# Fitting a minibinder to a Crp/Fnr family regulator

The surface covered by the binder was a largely helical face of a Crp/Fnr family transcriptional regulator from Muribaculaceae, where hydrophobic side chains lay among polar and charged ones. The 63-residue minibinder met it with two helices, a strand and loops. None of these designs was made or tested; all structures and effects on binding are predictions.

Target sequence: MPHPIQTLKELFKLDAAQIESVERMFVERNFSKGDIFDGQHSMQAYVFYLKRGAARVFYTANGREHTVQFAFDDEYLDTRSATTEVTIMFMEDSEVIYMPVSEMHDFFSERESIHRQDAILFMNVALIHRIKNLEERIFYTQHASAVERYRWVINRYPRLLECATITQVASFLGLTKETLYRIRSGRYK

Starting binder: MKIYDKDGNEIVELSEEYAEILAELYSKLIGSDDEDDPTRGAAILVVATLRFFGFDDDFTVVL

Edits always refer to binder residues, and each trial was made from, and compared with, the best design so far.

## Trial 1: E10→L/E13→Y/L25→I/F52→M

E10→L/E13→Y/L25→I/F52→M was predicted to be harmful, and no reliable binding pose emerged. Loop residue E10 and the backbone of strand residue E13 had hydrogen-bonded to target S113. In the helices, L25 had touched target I128, and F52 had met target Y46, R80 and M123. Leucine cannot make E10's side-chain bond, but no edit could be singled out.

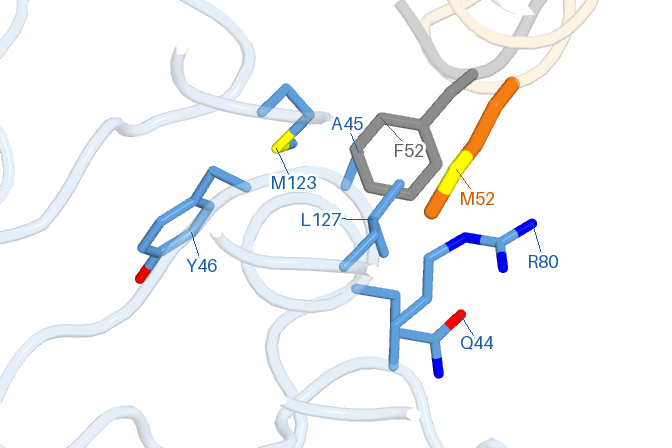
F52→M laid onto the earlier pose near target Y46, R80 and M123, with the old side chain gray, the new one orange and target residues blue. Here and below, any dashes link polar atoms that lie close in one sampled model; a bond that most other predictions lack is treated as absent in the text.

## Trial 2: V46→A

V46→A, in helix 2, was predicted to be helpful and was carried forward. Valine had rested against target I120, which alanine only grazed. Binder L22 now reached I120, while binder F53 gained target A119 and a backbone hydrogen bond to target H105. The smaller side chain may have let its neighbors settle closer.

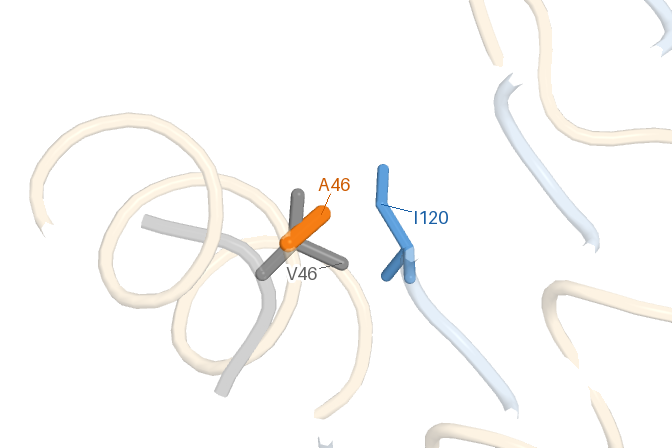
V46→A beside target I120.

## Trial 3: L22→K

The prediction for L22→K, in helix 1, was very harmful, with no dependable pose. Leucine had nestled against target I120, L121 and N124. Burying a charge in this mostly hydrophobic spot probably cost too much.

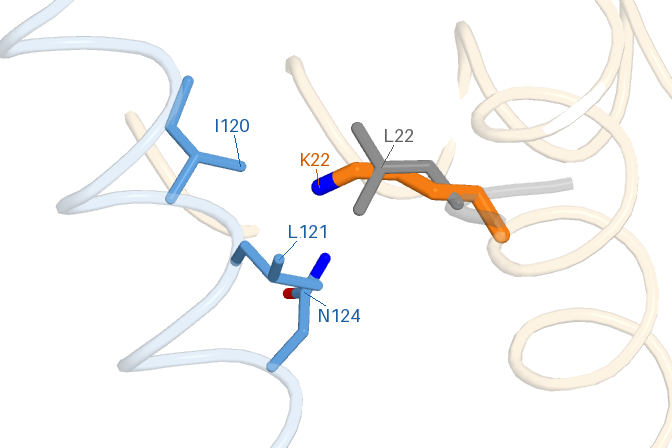
L22→K with target I120, L121 and N124.

## Trial 4: L50→I

Though conservative, L50→I in helix 2 was predicted to be very harmful and left the pose uncertain. Leucine had bridged target F108 and I120. Isoleucine is equally hydrophobic but branches nearer the backbone, so shape seemed to matter here.

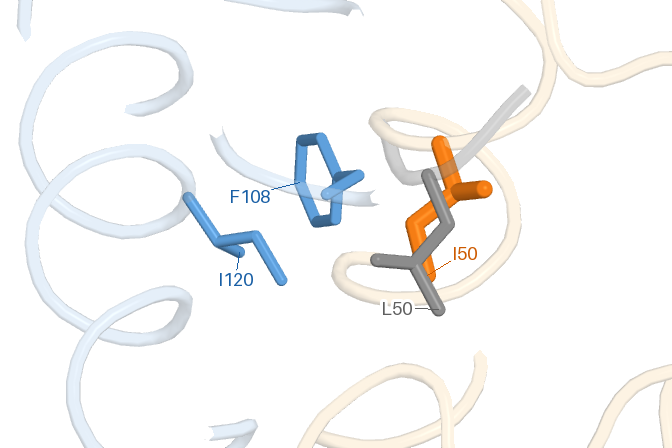
L50→I with target F108 and I120.

## Trial 5: V12→W/L50→Y/F52→I

V12→W/L50→Y/F52→I was expected to be very harmful, yielding no credible complex. Strand residue V12 had fitted against target R116, Q117 and I120, with L50 also on I120 and F52 on target M123. Two large rings may have crowded I120, although their separate effects were unknown.

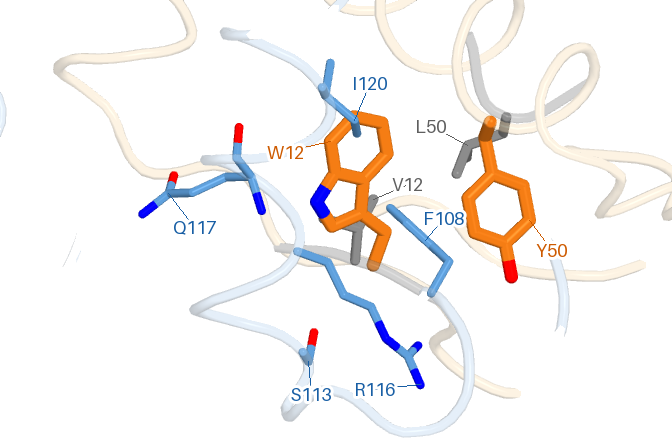
V12→W/L50→Y laid onto the earlier pose near target F108, R116, Q117 and I120.

## Trial 6: L14→I/E24→A/K28→E

A helpful effect was predicted for L14→I/E24→A/K28→E, and all three edits were kept. In helix 1, K28 had brushed the like-charged target K132; glutamate formed a salt bridge with it and leaned on target I128. A24 met target F12 more fully than E24 had, while strand residue I14 loosened its contact with target Q117. Charge pairing was a plausible, though not isolated, cause.

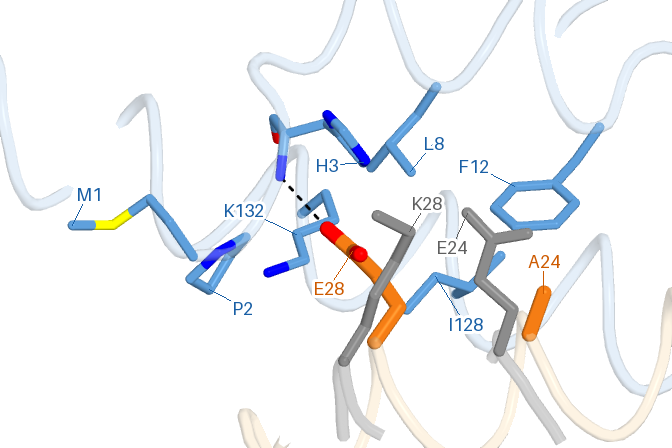
E24→A/K28→E with target F12, I128 and K132.

## Trial 7: F52→Y

F52→Y, in helix 2, was predicted to be harmless but no improvement, and was not kept. The ring still touched target M123 but traded target V101 for Y46 and R80, hydrogen-bonding to the latter. Binder I21 and A24 lost target F12, perhaps offsetting that gain.

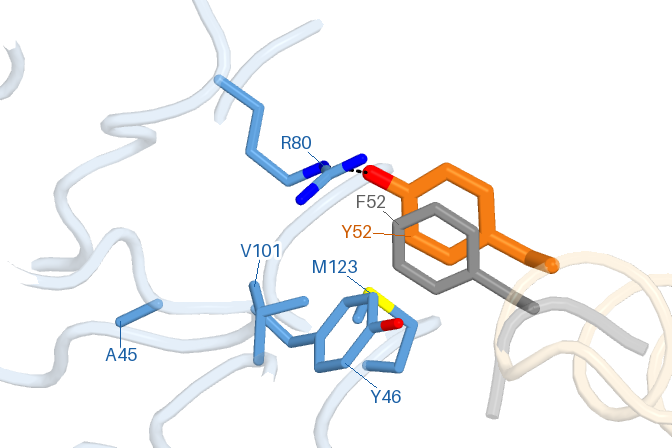
F52→Y among target Y46, R80, V101 and M123.

## Trial 8: L22→Y/L45→I/T49→P

L22→Y/L45→I/T49→P proved very harmful in the prediction. Y22 hydrogen-bonded to the backbone of target Q117 but left target N124. In helix 2, I45 stayed against N124 and added a backbone bond, whereas P49 lost threonine's hydrogen bond to it. The salt bridge from binder E28 also vanished. Proline lacks a backbone NH and may have distorted the helix.

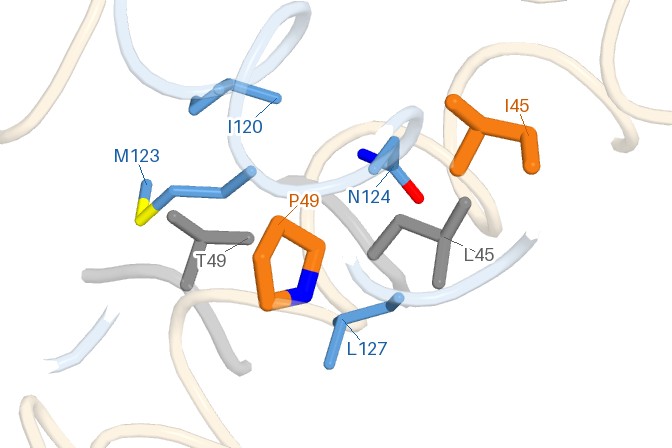
L45→I/T49→P near target I120, M123 and N124.

## Trial 9: V12→T/E13→V/Y18→F/E28→A

V12→T/E13→V/Y18→F/E28→A was predicted to be very harmful, and the binder could not be placed reliably. The edits removed the helix 1 groups that bonded Y18 to target D118 and paired E28 with target K132. They also put a hydroxyl at position 12, by target I120; E13 had only skimmed target Q117. Several losses could have contributed.

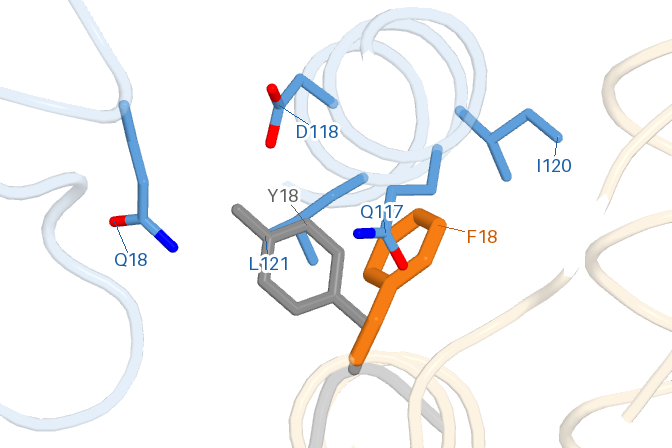
Y18→F laid onto the earlier pose near target Q117, D118 and L121.

## Trial 10: V12→D/A24→W/L50→D/F52→H

For V12→D/A24→W/L50→D/F52→H, the computed effect was very harmful, with no trustworthy pose. Aspartates replaced two hydrophobic neighbors of target I120, where shedding water would probably be costly. Tryptophan also added bulk by target F12, and histidine added polarity by target V101 and M123.

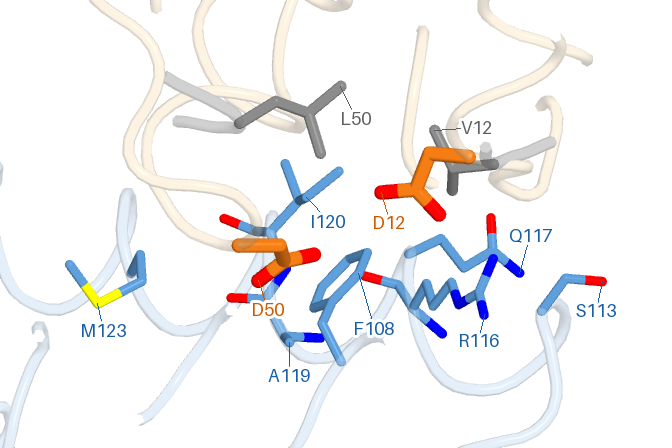
V12→D/L50→D laid onto the earlier pose near target F108, R116 and I120.

## Trial 11: F55→G

F55→G, in the loop after helix 2, was predicted to be harmful. Phenylalanine had covered target H105 and F108, while glycine made no lasting contact. The ring apparently helped hold this end of the interface.

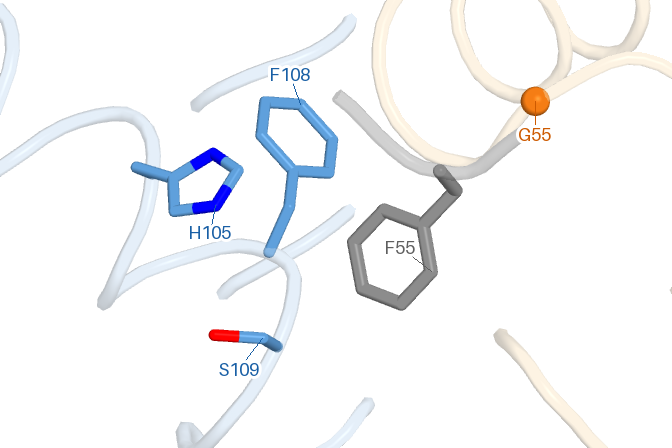
F55→G beside target H105 and F108.

## Trial 12: S15→D/G54→V/F55→H

A very harmful result was predicted for S15→D/G54→V/F55→H, all in loops. D15 kept serine's hydrogen bonds to target Q117 and lay closer against it. However, H55 lost target F108 and scarcely reached H105, and V54, like the glycine before it, made only glancing contact. The weakened aromatic packing was a likely contributor.

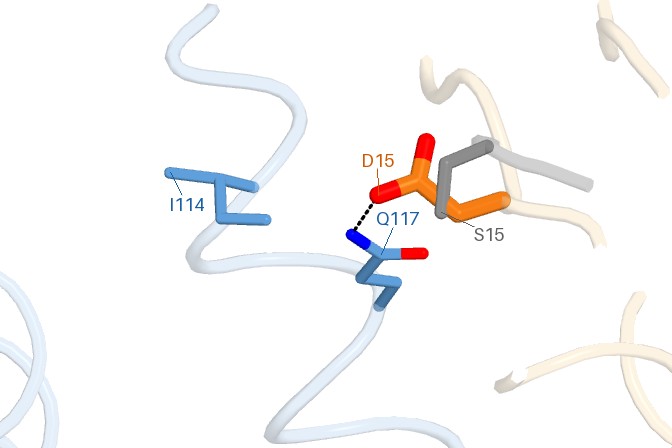
S15→D near target I114 and Q117.

## Trial 13: E28→R/D33→Q/L50→R

E28→R/D33→Q/L50→R was modelled as very harmful, and no convincing pose remained. One arginine replaced the salt-bridge partner of the positive target K132, and the other replaced leucine against target F108 and I120. Either could explain the result. Loop residue D33 had made no stable contact.

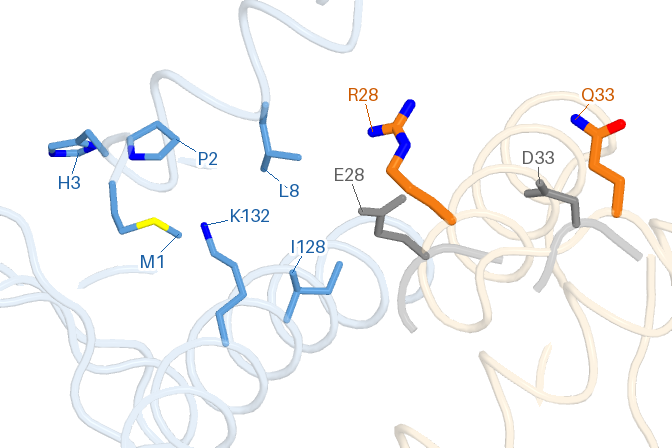
E28→R/D33→Q laid onto the earlier pose, with target H3, I128 and K132.

## Trial 14: I14→L/E28→Q/F53→A

The edits I14→L/E28→Q/F53→A were predicted to be very harmful. L14 regained firmer contact with target Q117, but neutral Q28 lost the salt bridge to target K132. In helix 2, A53 kept target M104 and F108 but could not reach A119 or M123 as the ring had. Lost charge and lost bulk may both have mattered.

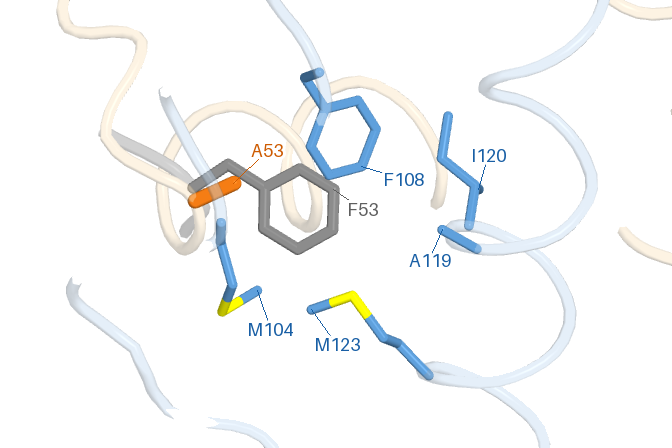
F53→A among target M104, F108, A119 and M123.

## Trial 15: L22→Q/A46→M/F55→Y

With L22→Q/A46→M/F55→Y, the predicted effect was very harmful and the pose unresolved. Glutamine brought polarity to target I120 and L121, methionine added bulk by I120 where trimming had helped, and tyrosine added a hydroxyl near target H105 and F108. Their shares could not be separated.

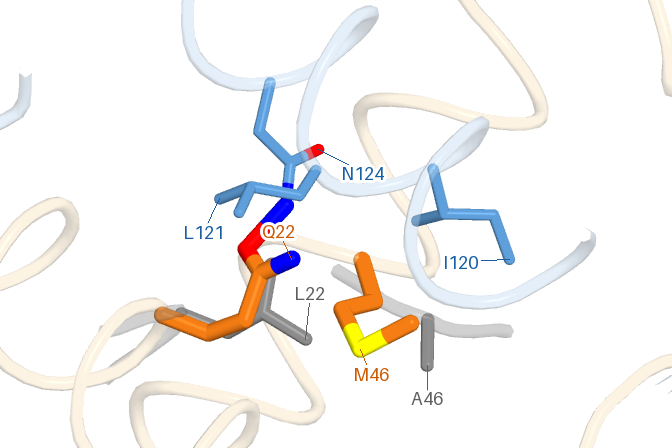
L22→Q/A46→M laid onto the earlier pose near target I120, L121 and N124.

## Trial 16: S15→D/I21→K/S27→K/V47→Q

S15→D/I21→K/S27→K/V47→Q was predicted to be helpful and was retained. In helix 1, K21 kept isoleucine's contact with target L121, exchanged target F12 for L11, and hydrogen-bonded to the backbone of target K13. Lysine's long chain suits such an edge, packing along its length while its tip bonds. Binder D15 held target Q117, and binder E28 gained a hydrogen bond to target H3. Helical positions 27 and 47 stayed clear of the target. No single edit could be credited.

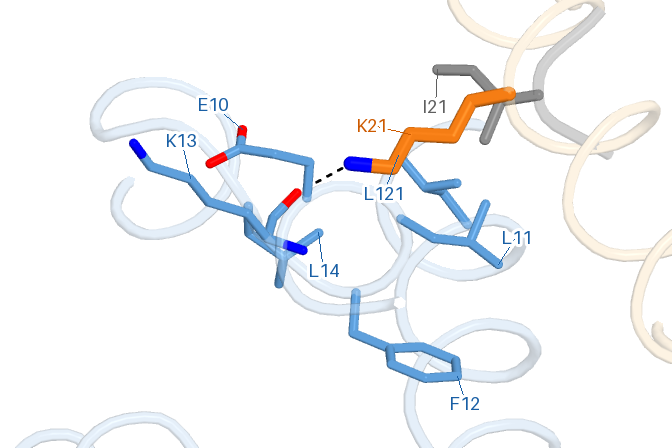
I21→K near target L11, F12, K13 and L121.

## What the target wants

The best design overall came from trial 16 and carried L14→I/S15→D/I21→K/E24→A/S27→K/K28→E/V46→A/V47→Q. It was predicted to be far better than the start, with a confidently modelled interface.

Final binder: MKIYDKDGNEIVEIDEEYAEKLAALYKELIGSDDEDDPTRGAAILAQATLRFFGFDDDFTVVL

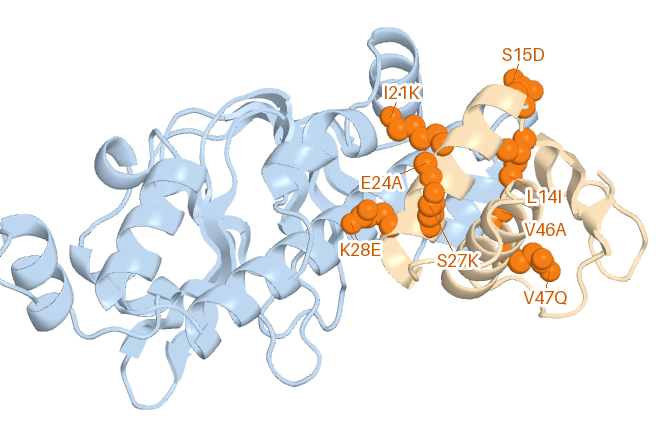
The final complex, with the target pale blue, the binder pale orange and side chains that differ from the start as orange spheres.

The predictions favored a closely fitted hydrophobic center around target F108, I120 and L121: leucine at binder positions 22 and 50, a small alanine at 46, and phenylalanine at 55. Binder V12 and F53 completed this patch, and L25 and L29 covered target I128, though these were never changed alone. Position 52 accepted phenylalanine or tyrosine.

Around that center, the favored design paired binder E28 with target K132, Y18 with target D118, T49 with target N124, D15 with target Q117, and K21 with the backbone of target K13. Evidence for these polar contacts came only from combined edits.

The predictions argued against charge at binder position 22, even a modest change of shape at 50, and removing the ring at 55. Less directly, they disfavored extra bulk or polarity around target I120, proline within helix 2, and giving up the negative charge facing target K132.